Binding an exposed strand and its neighbouring loops on a Rieske domain

A surface that mixes hydrophobic side chains, charges and exposed backbone poses a chemical problem: a binder must cover the greasy parts while making up for the water it strips from the polar ones. The target here, a Rieske domain-containing protein from the Terrabacteria group, presents such a surface to a helical minibinder of 80 residues.

The target sequence, possibly one domain of the protein, is: MTRRVDVAGLDEVEPGTMKMVQVGGDNILLVNLHGEVRAFQGICSHEYFELDRGFLTGDTLTCALHLSRFDLETGDALDPPAEEPLVRYPVVVEDGRVVLELPEGPIPYNG

The starting binder is: SRREVRRVLRQLRNMKDVLVELLEAQKEEQGHVPDEDVDRRLRVTRDHFDDYKEENGGRADPAVERAYEEVLAGLRRFRQ

Backbone model:
Amino acid sequence: MTRRVDVAGLDEVEPGTMKMVQVGGDNILLVNLHGEVRAFQGICSHEYFELDRGFLTGDTLTCALHLSRFDLETGDALDPPAEEPLVRYPVVVEDGRVVLELPEGPIPYNG
Amino acid sequence: SRREVRRVLRQLRNMKDVLVELLEAQKEEQGHVPDEDVDRRLRVTRDHFDDYKEENGGRADPAVERAYEEVLAGLRRFRQ
């Protein structure tokens, strides 16, 4: 079963930017790619580091700690040392709000 | 646009601050930063600039170009 969580206004995540939000004690990264908002685990899959401190270039995110890169279409790890993808969470934009569809219980993540 | 350029400049200042902070922490913890680690970050910075230019018709606002050079300069200080 899933639950819906309103996490931000769409205007808080402009195209080409990202925003960390909290759901309970979990970090979730919102990224606006060319007008489409996507949500990923907010912590690097290789080692604990907040991904909002990383760098966006086109459709990739670079974690600043060890320079792992991730494809923001899929979450896939592109460069070592990360090997596991970023878990992607379903997003619905409604009435100017970013809403996540999350599982009940623990939010899954890699790493 | 001017708004887009200002946003990019803020992102580059943050990029410099984060990368320098992490290299300083490594130096504090390990006593030095291997040139290989600095060189990787220089390459990442140059790749980001190349990607930026590709998205902007092969060009960059002079202020953005200067900001990328400031990131590179900040990183080079750790090279031996």
């Amino acid at each position: 079963m899933t639950r819906r969580v309103d996490v931000a206004g769409l205007d808080e995540v402009e195209p080409g930017t990202m925003k960390m939000v909290q759901v309970g004690g979990d970090n979730i990264l919102l990224v606006n790619l060319h007008g489409e908002v996507r949500a990923f685990q907010g912590i690097c899959s290789h080692e604990y580091f907040e991904l909002d401190r990383g760098f966006l270039t086109g459709d990739t995110l670079t974690c600043a700690l060890h320079l792992s890169r991730f494809d923001l279409e899929t979450g896939d790890a592109l460069d070592p040392p990360a090997e596991e993808p970023l878990v992607r969470y379903p997003v619905v934009v409604e009435d100017g709000r970013v809403v996540l569809e999350l599982p009940e219980g623990p939010i899954p993540y890699n790493g | 646009s001017r708004r887009e350029v200002r946003r990019v400049l803020r992102q580059l200042r943050n990029m410099k601050d984060v990368l320098v902070e992490l290299l300083e922490a490594q130096k504090e913890e390990q006593g030095h930063v291997p040139d290989e680690d600095v060189d990787r970050r220089l390459r990442v910075t140059r790749d980001h600039f190349d990607d930026y230019k590709e998205e902007n018709g092969g060009r960059a606002d002079p202020a953005v170009e200067r900001a990328y050079e400031e990131v590179l300069a900040g990183l080079r200080r750790f090279r031996q």

All structures and binding outcomes here are computational estimates, and none has been measured. Each variant is made from the parent, meaning the best design so far, and is compared with it.

Variant 1. With M15I, R41W and V44K, the design greatly underperforms its parent in silico. In the parent, binder M15 rests on target F55, while binder R41 and V44 lie against target L67, and R41 also hydrogen-bonds to the backbone of target L65. The variant cannot be placed reliably, so its contacts are unknown.

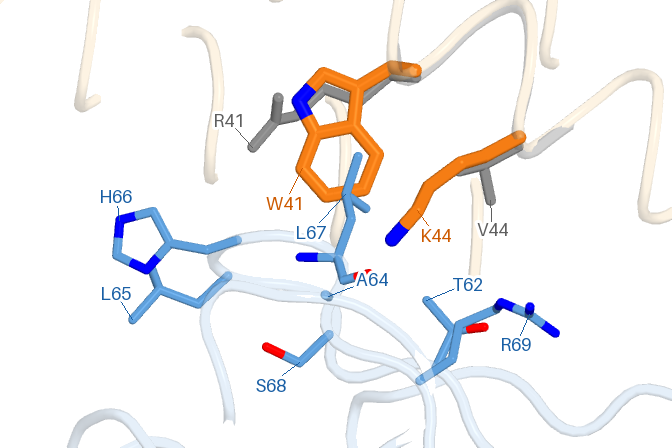
R41W and V44K are laid onto the parent's pose near target L65, H66 and L67, with old side chains gray, new ones orange and target residues blue. In every panel, a dashed line is a polar contact in that particular model; the description keeps to bonds found in a majority of the models.

Variant 2. The pair L42E and G74A outperforms the parent in silico and is carried forward. Neither position makes lasting contact with the target, before or after, although binder D51 gains a hydrogen bond to the backbone of target G58. Alanine favors a helix more than glycine does and may steady helix 3, but the contacts do not reveal which change matters.

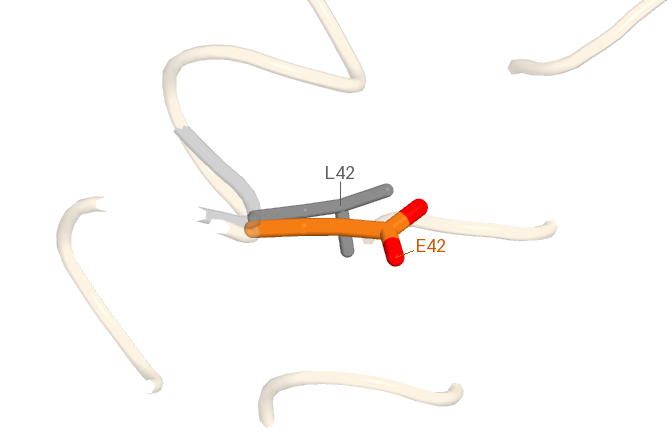
L42E is shown, with no target residue near enough to draw.

Variant 3. Combining L19V, L22D and R40K gives a design that underperforms by a wide margin in silico. The parent's L19 covers target F55, its L22 sits among target F49, A64 and L65, and its R40 bonds to the backbone of target H66. No dependable pose emerges for the variant. One plausible cost is placing a charged aspartate against a hydrophobic patch.

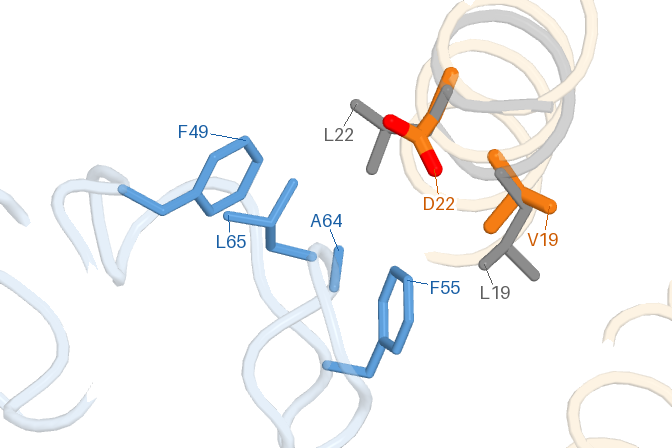
L22D and L19V are laid onto the parent's pose beside target F49, F55, A64 and L65.

Variant 4. A25E with R79L underperforms in silico. Neither position engages the target steadily in either design, yet binder H48 loses its packing against target T57, and binder D51 its bond to target G58. The effect appears indirect, and its cause is unclear.

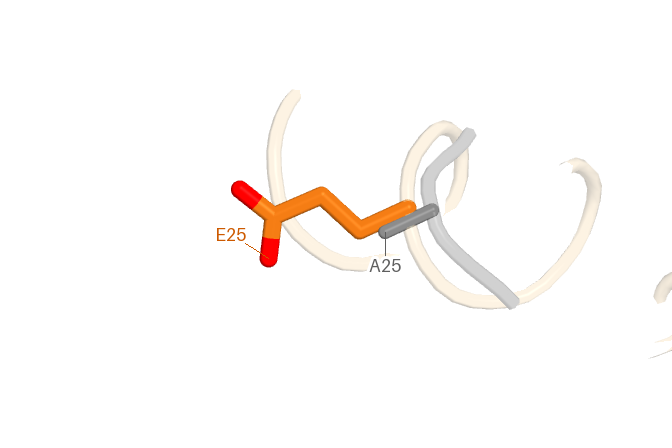
A25E is shown, with no target residue within drawing range.

Variant 5. Together, R7K, M15Q, R41V and E55D underperform severely in silico. In the parent, binder R7 leans on target T17, and binder E55 only grazes target G58. The new pose is too uncertain to read. As in variant 1, both M15 and R41 are replaced, so poorer cover for target F55 and lost backbone bonding are reasonable suspects.

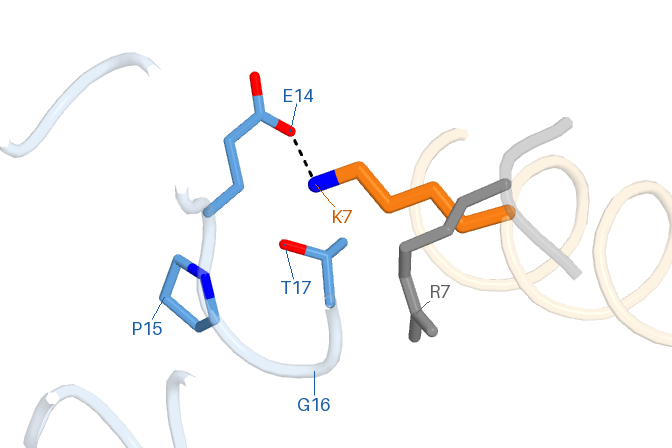
R7K appears beside target E14, P15, G16 and T17.

Variant 6. With L19F, H48F and R79L, the design outperforms its parent in silico, and all three changes are kept. Binder L19 reaches only target F55, whereas the larger F19 also spans target A64 and L67. On helix 2, F48 trades histidine's backbone bond to target L56 and contact with target T57 for packing against L56. Binder Q11 moves its backbone bond from target G16 to L56, and binder N14 gains one to target R53. Broader hydrophobic cover may explain the gain, though no change is tested alone.

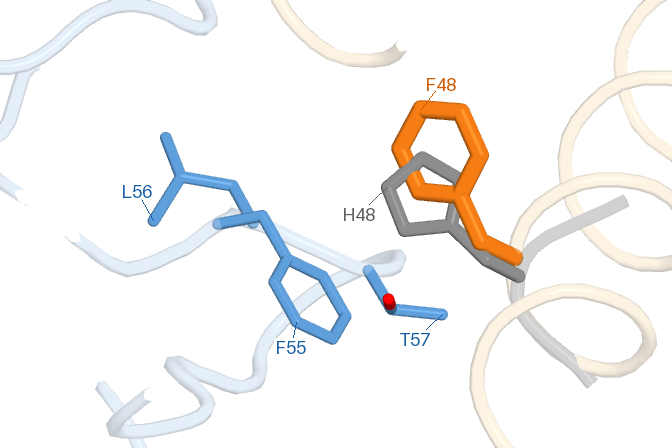
H48F appears beside target F55, L56 and T57.

Variant 7. The set R7H, Q11K, N14L and L22I greatly underperforms the new parent in silico. Binder H7 bonds to target E14 in place of packing against target G16 and T17, and binder K11 bonds to the target backbone at G54 rather than L56. Leucine's side chain cannot reproduce the bonds from binder N14 to the backbone of target R53 and G54. Binder I22 keeps the same neighbours, so the altered polar contacts may be responsible, although its branched shape could also fit less well.

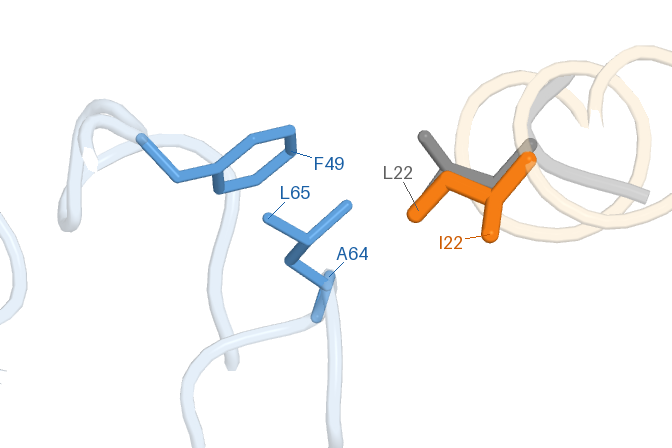
L22I is shown with target F49, A64 and L65.

Variant 8. In silico, R3Y with N14Y underperforms by a large margin. The salt bridge from binder R3 to target E14 disappears, though binder R7 forms one instead. Binder Y14 bonds to the backbone of target D52 and R53 and lies against target R53 and F55, while binder F19 and R41 both lose hold of target A64. The bulky ring may win local contacts at the price of the fit elsewhere.

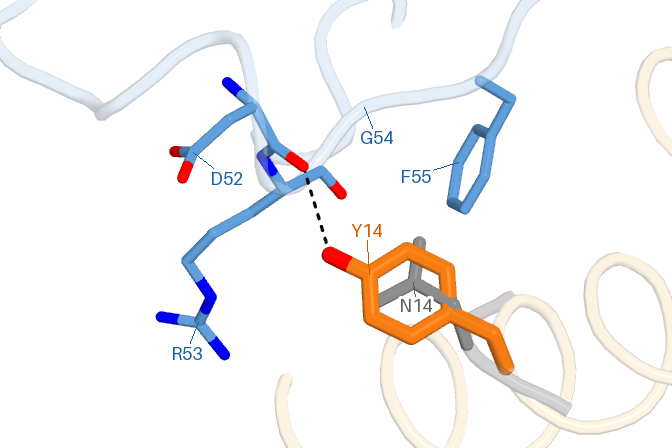
N14Y is shown with target D52, R53, G54 and F55.

Variant 9. A design carrying R3P, E21L, L22A and F48L underperforms heavily in silico. The salt bridges from binder R3 to target E14 and from binder E21 to target R53 are gone. Binder A22 reaches target L65 but no longer F49 or A64, and binder L48 merely brushes the target strand. Lost charge pairing and thinner packing probably both contribute.

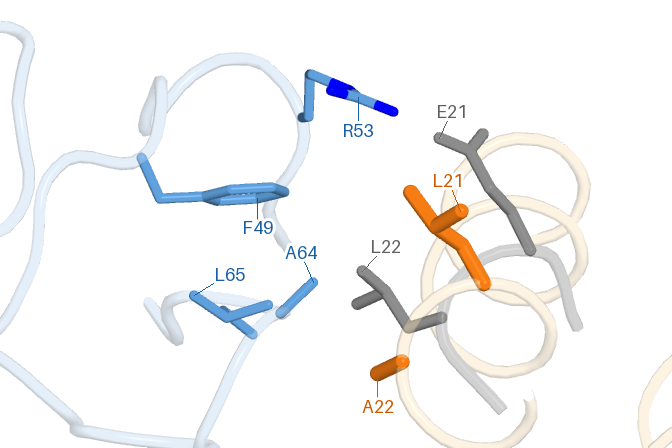
L22A and E21L appear near target F49, R53, A64 and L65.

Variant 10. R41E paired with F48M greatly underperforms in silico. The parent's R41 donates hydrogen bonds to the backbone of target A64 and L65. Glutamate cannot do this, and only skims target L67. Binder M48 also makes little of phenylalanine's contact with target L56, so either change could carry the cost.

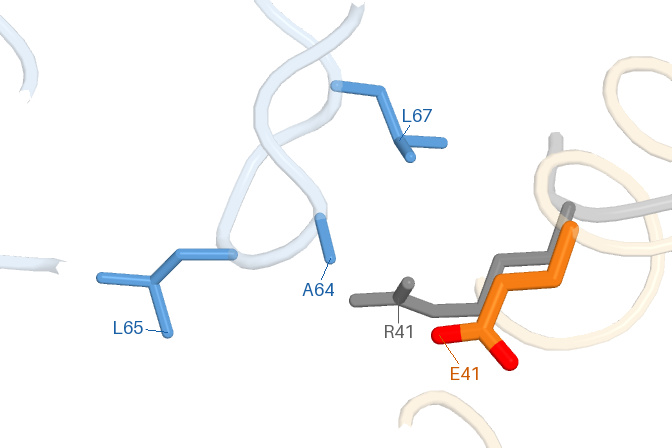
R41E is shown beside target A64, L65 and L67.

Variant 11. With R3K and R41A, the design underperforms sharply in silico. Binder K3 keeps the positive charge but hardly reaches target E14, and binder A41 gives up the backbone bonds to target A64 and L65. Binder F19 and F48 lose packing too. Every variant that replaces R41 falls far behind, which suggests that it anchors this target loop, although it is never changed alone.

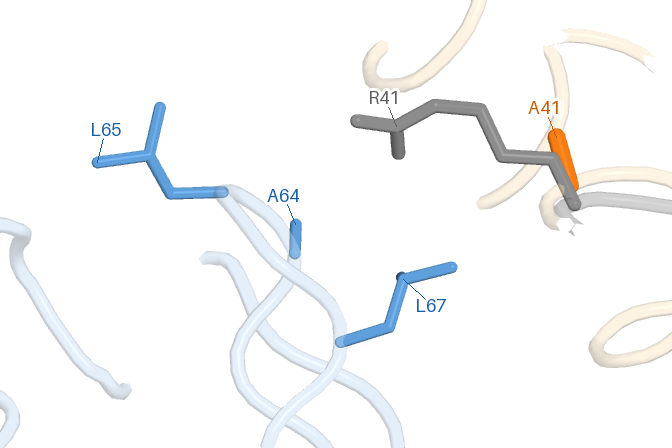
R41A is shown beside target A64, L65 and L67.

Variant 12. The combination V44A, D51H, K53R and R76E outperforms the parent in silico and takes its place. Binder A44 has less contact with target F55 and L67 than valine does. Binder H51 stays against target T57 but lacks aspartate's bond to target G58. Binder positions 53 and 76 have no steady target partner before or after, while binder Q11 gains packing against target L56. These contacts do not readily explain the improvement.

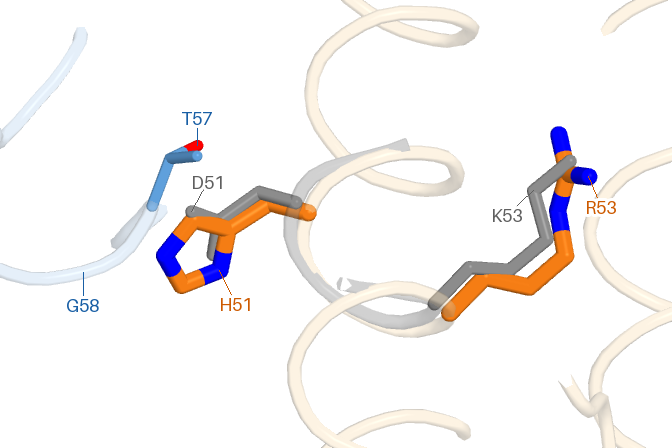
The binder changes D51H and K53R are shown with target T57 and G58.

Variant 13. In silico, Q11F, N14H and E21M together underperform the parent. Binder F11 lies against target F55 and L56 but forfeits glutamine's backbone bond. Binder H14 keeps the bond to target R53 and loses the one to G54, and binder M21 cannot form a salt bridge with target R53. Added packing apparently fails to repay the lost polar contacts.

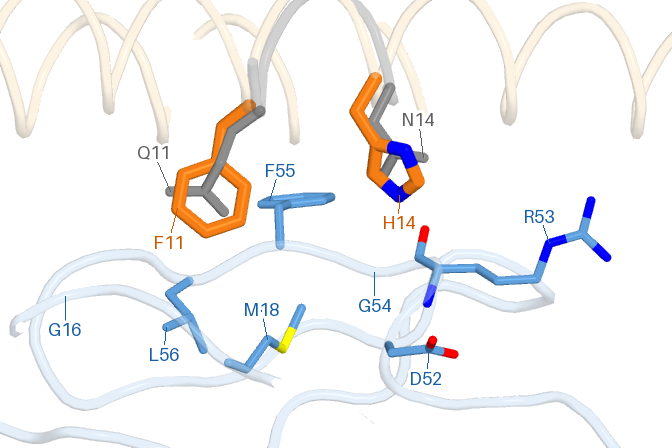
Q11F and N14H appear near target R53, G54, F55 and L56.

Variant 14. D47N with H51Y roughly matches the parent in silico, and the parent stays. Binder position 47 loses a faint contact with target T57, while Y51 extends from target T57 to G58. Binder F48 slips from target L56, so small gains and losses may cancel.

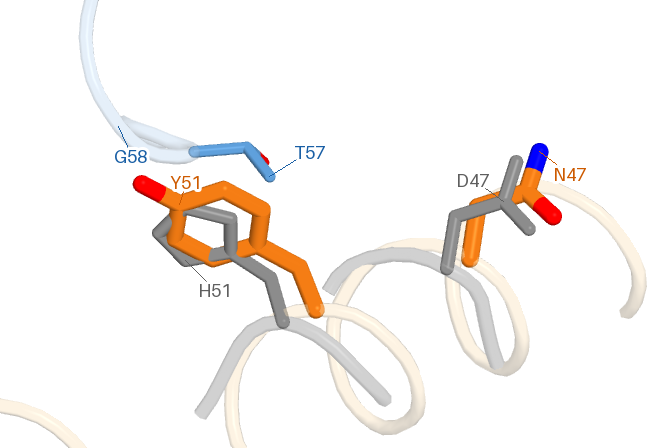
H51Y and D47N are shown with target T57 and G58.

Variant 15. A design with R3E, E21F, F48Y and H51Y underperforms in silico. Binder E3 loses a marginal contact with target E14, and binder F21 rests against target R53 without pairing with its charge. Binder Y48 shifts from target L56 to F55 and T57, and binder N14 loses its bond to target R53. Binder Y51 again reaches target G58, and its tolerance in variant 14 points suspicion toward the other changes.

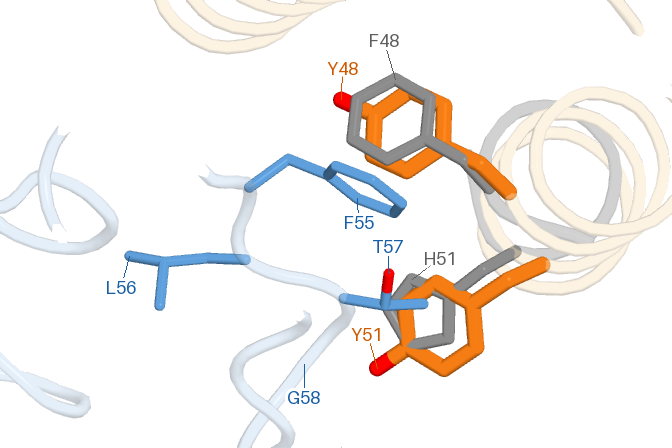
F48Y and H51Y appear alongside target F55, L56, T57 and G58.

Variant 16. Taken together, R3N, Q11I, M15A and L22M greatly underperform in silico. Binder position 3 remains peripheral. Binder I11 and A15 both touch target F55, but glutamine's bond to target L56 is gone. Binder M22 meets target L65 and H66, leaving F49 and A64, and the salt bridge from binder E21 to target R53 breaks. This pattern suggests that helix 1 sits differently.

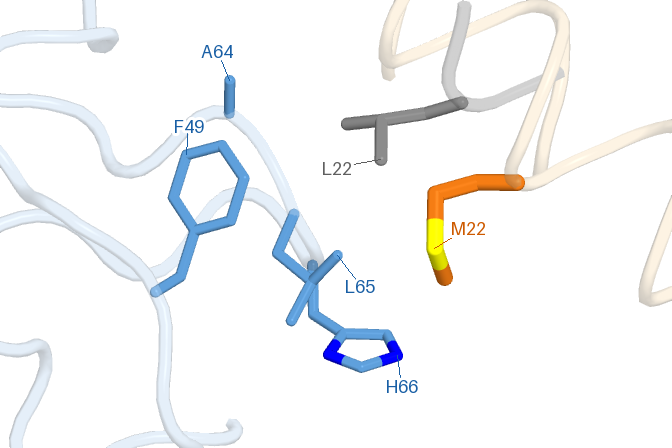
L22M is shown with target F49, A64, L65 and H66.

The best design is variant 12, which far outperforms the start in silico. It carries L19F, L42E, V44A, H48F, D51H, K53R, G74A, R76E and R79L.

Its sequence is: SRREVRRVLRQLRNMKDVFVELLEAQKEEQGHVPDEDVDRRERATRDFFDHYREENGGRADPAVERAYEEVLAALERFLQ

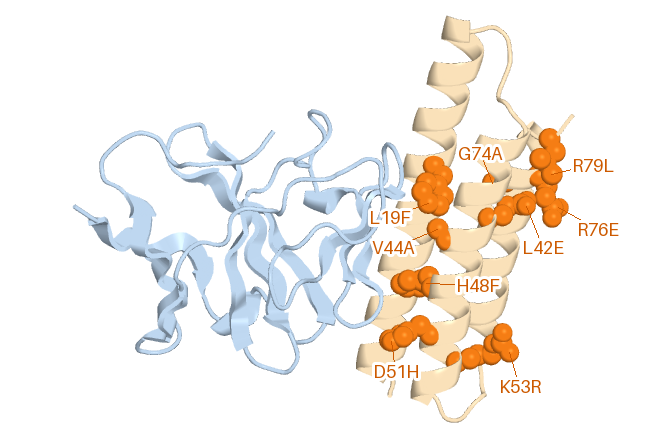
The final complex shows the target in pale blue and the binder in pale orange, with side chains that differ from the start as orange spheres.

For this target, the predictions favor a hydrophobic centre bordered by well-placed polar groups. On binder helix 1, M15, V18, F19 and L22 cover the surface formed by target F49, F55, A64, L65 and L67, with an aromatic ring at 19 and leucine at 22 in the best design. On helix 2, F48 and H51 lie along target L56 and T57, and binder position 51 appears to accept tyrosine too.

Around that centre, the predictions favor side chains that hydrogen-bond to the target backbone: binder Q11 to target L56, binder N14 to target R53 and G54, and binder R41 to target A64 and L65. Binder E21 supplies the negative partner for target R53. The modelled outcomes argue against removing R41, exchanging these polar residues for hydrophobic ones, replacing M15, or shrinking, reshaping or charging L22. Because every variant combines changes, each of these preferences remains an inference.